# An antibody interface on a mycobacterial nuclear transport factor 2 family protein

The binder, an antibody Fv, covered a surface made of loops, the ends of two helices and the edge of a strand. This surface mixed charged side chains with prolines, aromatic rings and exposed backbone. It belonged to a nuclear transport factor 2 family protein from Mycobacterium sp., and the sequence used may represent one domain. All structures and outcomes described here were predicted by modelling, and none was tested in an experiment.

Target sequence: MTDLAGSMGKLLAMWMDRDPQSRRSSIETYLAPDVEFRSPFGQARGYDELEKYSDFLQGKYPGTGFFVDGPVQVIGDYVRLPFVLKEHDGSTVATGQDFLRLAADGRAELMYAFFDE

Starting heavy and light chains: VH: DVQLQESGPSLVKPSQTLSLTCSVTGDLISVHLWSWIRKFPGNRLEYMGYVRFMGGAKYNPSLKSRISITRDTSKNQYYLDLNSVTTEDTATYYCANSNLDYWGQGTLVTVSA VL: DIVLTQSPATLSVTPGNSVSLSCRASQSIDVDLHWYQQKSHESPRLLIKYGYVLESGIPSRFRGRGRGTRFRLSINSVETEDFGMYFCQQDYIFPYTFGGGTKLEIK

Predicted complex (target, then binder):
Amino acid sequence: MTDLAGSMGKLLAMWMDRDPQSRRSSIETYLAPDVEFRSPFGQARGYDELEKYSDFLQGKYPGTGFFVDGPVQVIGDYVRLPFVLKEHDGSTVATGQDFLRLAADGRAELMYAFFDE
Amino acid sequence: DVQLQESGPSLVKPSQTLSLTCSVTGDLISVHLWSWIRKFPGNRLEYMGYVRFMGGAKYNPSLKSRISITRDTSKNQYYLDLNSVTTEDTATYYCANSNLDYWGQGTLVTVSA
Amino acid sequence: DIVLTQSPATLSVTPGNSVSLSCRASQSIDVDLHWYQQKSHESPRLLIKYGYVLESGIPSRFRGRGRGTRFRLSINSVETEDFGMYFCQQDYIFPYTFGGGTKLEIK
Repeated sequence: MTDLAGSMGKLLAMWMDRDPQSRRSSIETYLAPDVEFRSPFGQARGYDELEKYSDFLQGKYPGTGFFVDGPVQVIGDYVRLPFVLKEHDGSTVATGQDFLRLAADGRAELMYAFFDE
Repeated sequence: DVQLQESGPSLVKPSQTLSLTCSVTGDLISVHLWSWIRKFPGNRLEYMGYVRFMGGAKYNPSLKSRISITRDTSKNQYYLDLNSVTTEDTATYYCANSNLDYWGQGTLVTVSA
Repeated sequence: DIVLTQSPATLSVTPGNSVSLSCRASQSIDVDLHWYQQKSHESPRLLIKYGYVLESGIPSRFRGRGRGTRFRLSINSVETEDFGMYFCQQDYIFPYTFGGGTKLEIK
């Protein structure tokens, strides 16, 4: 299908996808319905709470997107996903990494976001 | 809900510094970016700049050397300083949050000798 | 800077009729375009965010559409409280910018 780095890039892109229909489609494609998400800014369980968290991020960081920022590492069902948050003018806002557990169908069922301060 | 209120002088002389305060009340947990916008006579709006809750500010390049936006988180206040004003800085000044869905009521500042 | 060009500058309408307002960006801003209403001596009020997402509490007669460089705000069956100024605004690339506005007035 798609390679893991490509899939993880599309997963990251959903956070700042400002088209709500496209965002919901991406969420359903890359995350399990019972996904548990946590970050320093809050947590979300399931699709509806993920969308509210994405709304929060979009308000906090207008004109930005998340991108893969290095090698994606895999151990069994677990993924370490380095990311960068960038403004559209190219400037870096934040960096960090996500820790994911993948379900049998390849969708993320657990996602913890760690920001480099 | 969040409420914003501008305060400061309504009349400033040319070459002086315009200083305004935005006082924020209500649910602060969701507010992360604070903006100043001004509306000139003739209905032209200009986004002046912002400061993030966790630091970092950006200023419209048209104002870069004259503008400063700062905060005092202990008072829930955000400040606009605009140096070396001219009559062309006469405008209604608004503070606003992130997505510009909460605005203060606006304060008219006239720059006149 | 991204220039937002609004047209027409003034739009006269009889209440009950429908209107459409235009906002054109000088380069693609994807969906990062927002619409505001401002009545005399009031603060702007957000109507539509991200091209077409209706803000909570805004009547369903307001509808936005567009992506890229061309955006429209429609008002079906204009009501007397709808008269005033309408502005588009982009937050895709800093500095964020506003359009010059469209005045909606009674015919």

Residues were numbered sequentially along each chain, not by an antibody numbering scheme. Binder residues are marked heavy or light. In the starting model, the heavy chain lay against target F56, G59 through P62, E87 and D89, while the light chain covered target R18 through P20, P62, G63 and H88. Each design was made from, and compared with, the best design up to that point, called the baseline.

## Packing against target R18, F56 and P62

The first design changed Y to K at position 50 of the light chain, after which the predicted affinity for the target was much lower. Light Y50, in CDR-L2, had packed against target R18, whereas the lysine variant could not be placed on the target with confidence. An aromatic ring offers a flat, electron-rich face to an arginine. Lysine probably took away that surface and set like charges side by side. The starting design remained the baseline.

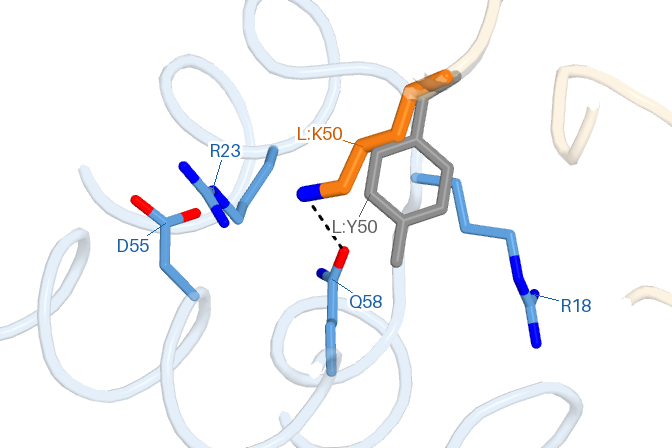
Y to K at light position 50 is shown with target R18, R23, D55 and Q58, with the old side chain in gray, the new one in orange and target residues in blue. Dashes in these pictures mark polar contacts in a single prediction; a bond that most other predictions lack is treated as absent in the text.

In the design with Y to D at position 96 of the light chain, the binder's modelled hold on the target was far weaker. Light Y96, in CDR-L3, had rested against target P62, and no reliable binding arrangement emerged with aspartate. Proline rings stack well on aromatic side chains, so a short, charged group was probably a poor substitute. The tyrosine was kept.

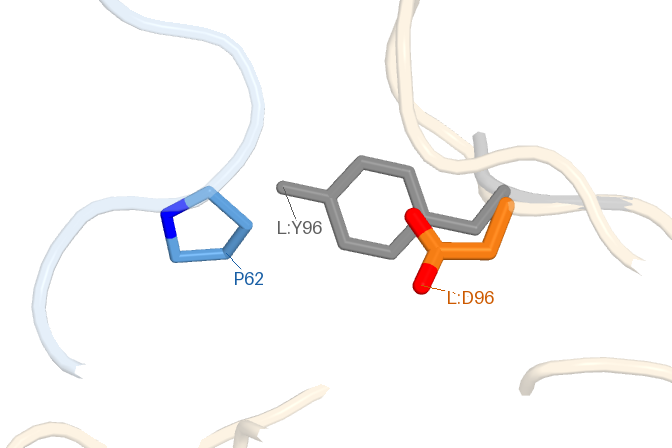
Y to D at light position 96 is shown with target P62, with the variant laid onto the baseline pose.

The next design combined H to F at position 32 with A to Q at position 57, both in the heavy chain, and its predicted affinity was roughly maintained. Heavy H32, in CDR-H1, had packed against target F56 and K60 and formed a hydrogen bond to K60. Phenylalanine preserved the packing without the hydrogen bond. Heavy position 57, in CDR-H2, had no lasting contact with the target as either residue. This suggested that a ring at heavy position 32 mattered more than its polarity, although the edits were not assessed separately. Neither was carried forward.

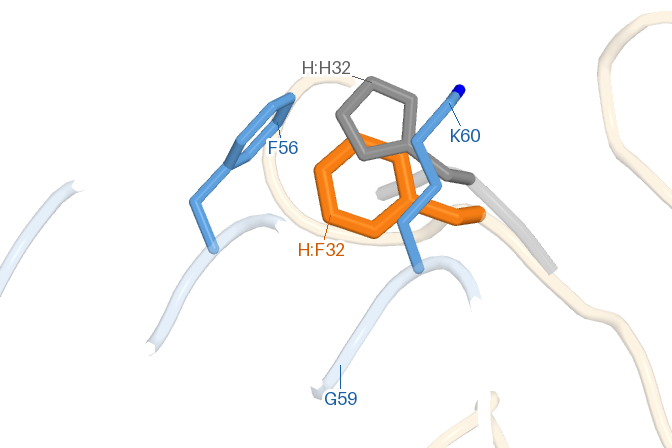
H to F at heavy position 32 is shown with target F56, G59 and K60.

With L to D at position 33 of the heavy chain in place, predicted binding fell sharply. Heavy L33, in CDR-H1, had packed against target P62, the proline also contacted by light Y96. The aspartate variant yielded no dependable model of the complex. Burying a carboxylate against a nonpolar ring would cost it water without supplying a polar partner, which may explain the loss. The baseline retained leucine.

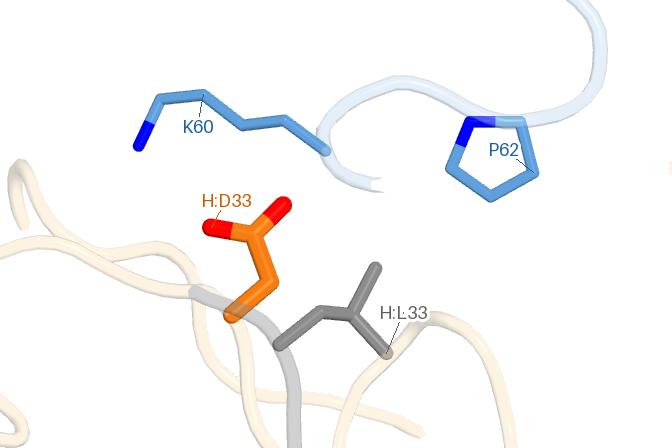
L to D at heavy position 33 is shown with target K60 and P62.

## The stretch from target K60 to P62, and nearby E87

Changing R to F at position 52 of the heavy chain rendered the binder far less potent at binding the target in the model. Heavy R52, in CDR-H2, had donated a hydrogen bond to the backbone of target K60, packed against Y61 and formed a salt bridge with E87. With phenylalanine, the binder's position on the target was uncertain. The ring could in principle pack against Y61, but it had neither a donor nor a charge for the polar interactions. The edit was dropped.

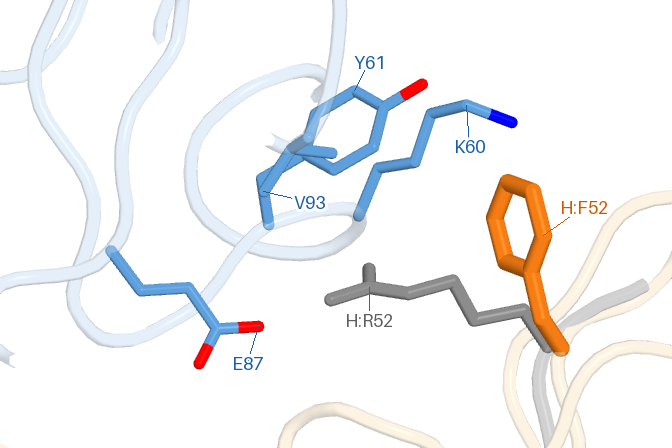
R to F at heavy position 52 is shown with target K60, Y61, E87 and V93, with the variant laid onto the baseline pose.

Our calculations indicated that Y to M at position 96 of the light chain strongly disfavored complex formation with the target. The original tyrosine had packed on target P62, but methionine, like aspartate, gave no trustworthy pose. Because methionine is uncharged and hydrophobic, an unwanted charge could not explain both results. The position more likely needed the broad, rigid ring of tyrosine, and possibly its hydroxyl. Light Y96 stayed.

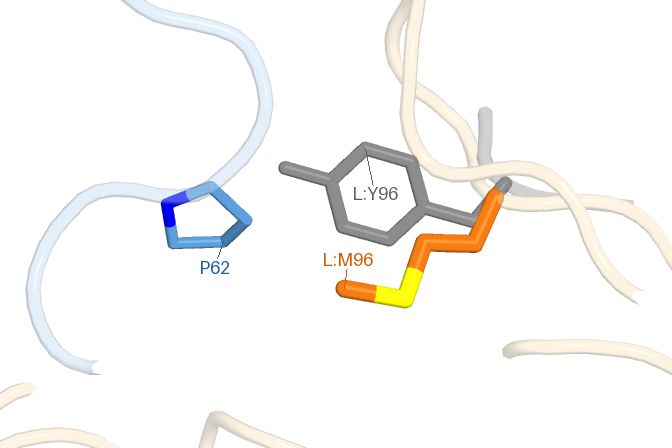
Y to M at light position 96 is shown with target P62, with the variant laid onto the baseline pose.

After the edit of R to N at position 52 of the heavy chain, the computed affinity was much lower. No well-defined complex replaced the one in which arginine had engaged target K60, Y61 and E87. Asparagine can donate hydrogen bonds, but it is neutral and much shorter, and it probably could not span the same partners. The baseline was unchanged.

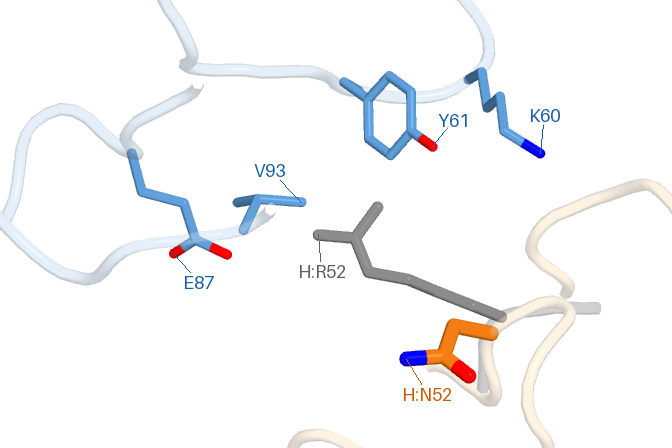
R to N at heavy position 52 is shown with target K60, Y61, E87 and V93, with the variant laid onto the baseline pose.

In the design with R to Y at position 52 of the heavy chain, the predicted hold on the target was far weaker. Tyrosine offered both a packing surface and a hydrogen-bond donor, yet this variant also lacked a reliable pose. Taken together, the three replacements suggested that the site around target K60, Y61 and E87 favored arginine's combination of reach, positive charge and flat donor group. They did not show which property mattered most. Heavy R52 was retained.

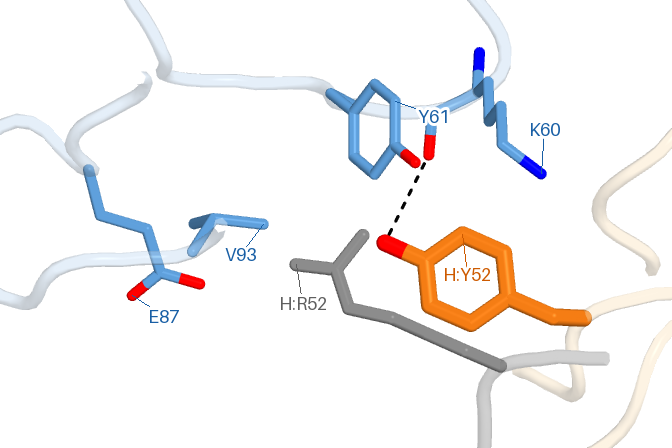
R to Y at heavy position 52 is shown with target K60, Y61, E87 and V93.

## The loop at target H88 and the margins of the interface

The following design carried Y to T at position 92 of the light chain, and its predicted affinity decreased steeply. Light Y92, in CDR-L3, had packed against target H88 and formed a hydrogen bond to it through the backbone. The threonine variant did not settle convincingly on the target. Since threonine has the same backbone groups, the likelier cause was the loss of the large ring beside the histidine. The edit was not adopted.

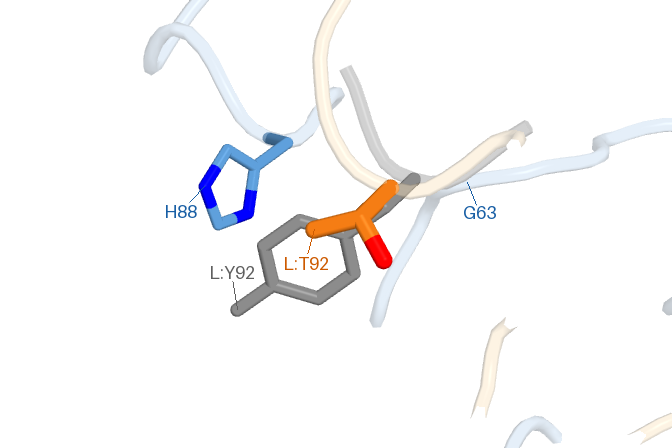
Y to T at light position 92 is shown with target G63 and H88.

With I to S at position 29 of the heavy chain in place, predicted binding rose. Neither residue at this CDR-H1 position made a steady contact with the target, so the contacts did not explain the gain. A smaller side chain may have altered the set of the loop that carried heavy H32 and L33. This design became the baseline, and heavy S29 was carried forward.

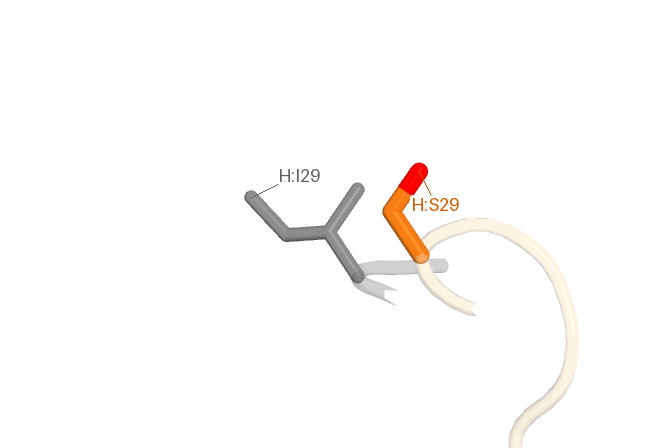
I to S at heavy position 29 is shown, with no target residue close enough to be drawn.

Changing Y to L at position 92 of the light chain was predicted to render the binder much less potent at binding the target. In the new baseline, light Y92 still packed against target H88, whereas leucine left the pose unresolved. Leucine is larger and more hydrophobic than threonine but fared similarly, which suggested that the histidine needed a flat aromatic partner. The tyrosine remained.

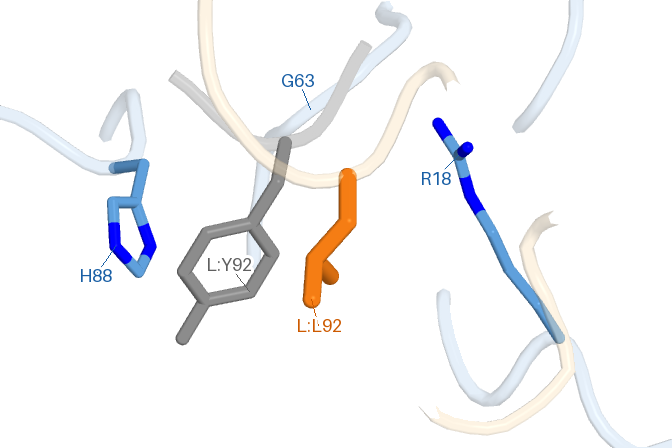
Y to L at light position 92 is shown with target R18, G63 and H88.

Our calculations indicated that K to R at position 58 of the heavy chain, together with Y to V at position 52 of the light chain, strongly disfavored complex formation. Heavy K58, in CDR-H2, had formed salt bridges with target E87 and D89. Light Y52, in CDR-L2, had hydrogen-bonded to target D19 and packed against D19, P20 and Q21. The variant gave no reliable complex. Arginine preserved the charge in a bulkier form, while valine removed both a ring and a hydroxyl. The latter seemed the harsher change, but the loss could not be assigned to either edit, and both were discarded.

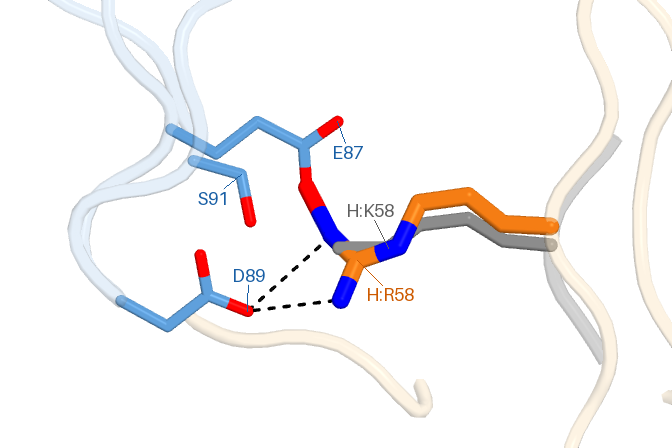
K to R at heavy position 58 is shown with target E87, D89 and S91.

## The surroundings of target K60, E87 and H88

After the edit of M to E at position 54 of the heavy chain, the predicted affinity was higher. Heavy M54, in CDR-H2, had made no persistent contact with the target, whereas glutamate formed a salt bridge with target K60. The binder already engaged that lysine through packing and through its backbone, and the edit supplied a partner for its positive charge. This added interaction plausibly accounted for the gain. Heavy E54 joined heavy S29 in the baseline.

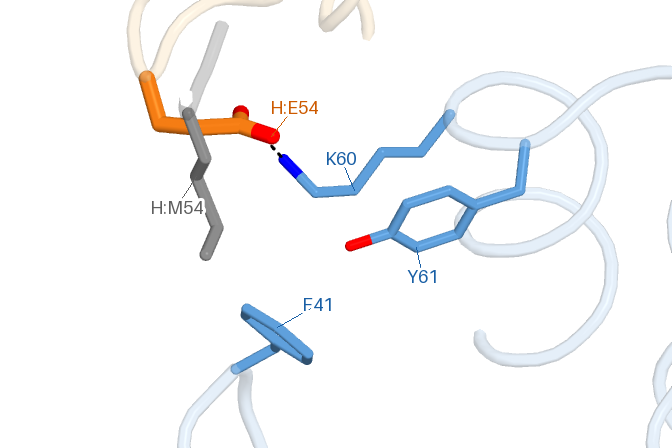
M to E at heavy position 54 is shown with target F41, K60 and Y61.

In the design with Y to W at position 92 of the light chain, the modelled hold on the target was essentially unchanged. Tyrosine had packed against target H88, and tryptophan did the same while also showing a backbone hydrogen bond to it. Set beside the threonine and leucine results, this supported a preference for an aromatic side chain, with no evident benefit from a larger one. The baseline kept light Y92.

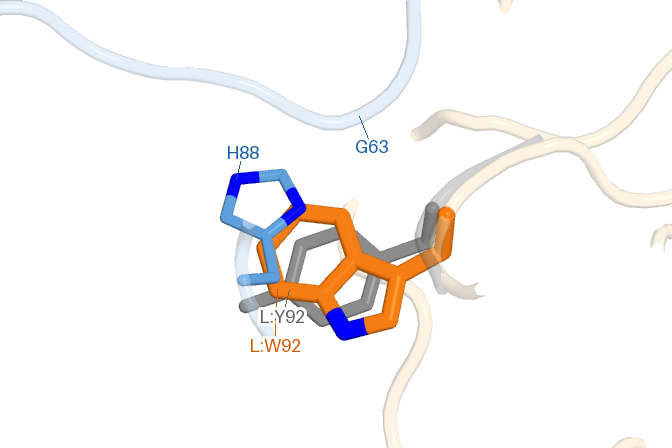
Y to W at light position 92 is shown with target G63 and H88.

The next design paired W to V at position 34 with Y to L at position 50, both in the heavy chain, and its predicted affinity increased. Heavy position 34, in CDR-H1, had no steady target contact before or after. Heavy Y50, in CDR-H2, had only grazed target E87, and leucine made no lasting contact. The contacts therefore offered no clear explanation. The smaller side chains may have let neighboring residues settle differently, but neither edit could be credited alone. Both entered the baseline.

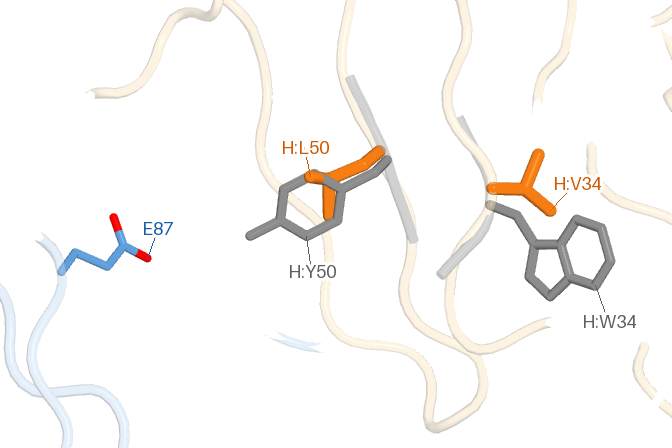
Y to L at heavy position 50 and W to V at heavy position 34 are shown with target E87.

With F to I at position 53 of the heavy chain in place, predicted binding stayed about level. Although this CDR-H2 position lay between heavy R52 and E54, neither phenylalanine nor isoleucine contacted the target consistently. The side chain apparently contributed little to recognition, and the edit was not kept.

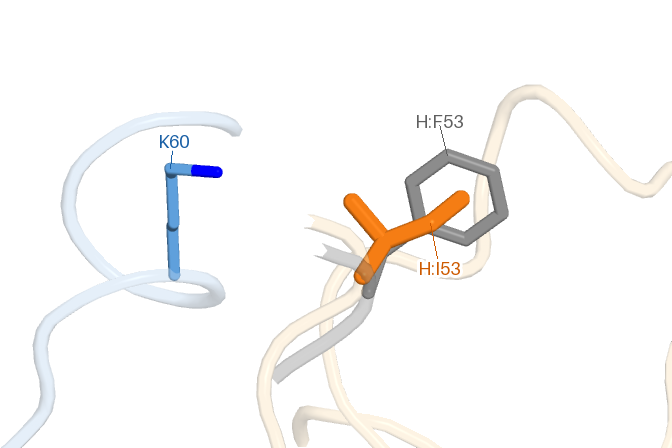
F to I at heavy position 53 is shown with target K60.

## The complete interface

The best design carried four heavy-chain edits: I to S at position 29, W to V at position 34, Y to L at position 50 and M to E at position 54. Its light chain was unchanged. It was predicted to bind far better than the starting design, and its interface was modelled with confidence.

Final heavy and light chains: VH: DVQLQESGPSLVKPSQTLSLTCSVTGDLSSVHLVSWIRKFPGNRLEYMGLVRFEGGAKYNPSLKSRISITRDTSKNQYYLDLNSVTTEDTATYYCANSNLDYWGQGTLVTVSA VL: DIVLTQSPATLSVTPGNSVSLSCRASQSIDVDLHWYQQKSHESPRLLIKYGYVLESGIPSRFRGRGRGTRFRLSINSVETEDFGMYFCQQDYIFPYTFGGGTKLEIK

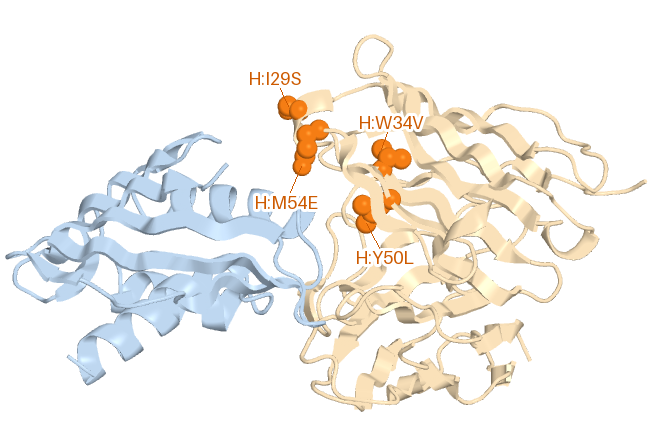
The whole final complex is shown with the target in pale blue, the binder in pale orange and the side chains that differ from the start as orange spheres.

The predictions favored rings and nonpolar side chains against the target's own flat groups. Target P62 was best served by leucine at heavy position 33 and tyrosine at light position 96, which in the final model also hydrogen-bonded to the proline's backbone. Target R18 favored tyrosine at light position 50, and H88 accepted tyrosine or tryptophan at light position 92. Histidine or phenylalanine at heavy position 32 appeared adequate against target F56 and K60.

Among polar contacts, the predictions favored arginine at heavy position 52 and glutamate at heavy position 54, facing the backbone and the charge of target K60, respectively. Heavy R52 also packed against target Y61 in the final model, but no longer showed its salt bridge to E87, which remained paired with heavy K58. Light Y52 and the framework residue light R67 engaged target D19, although neither they nor heavy K58 were edited alone.

The models argued against an acid beside target P62, a lysine facing R18, neutral replacements for heavy R52, and nonaromatic residues at light positions 92 and 96. They favored preserving those contacts while making changes at heavy-chain positions that had little or no contact with the target, where all of the predicted gains arose.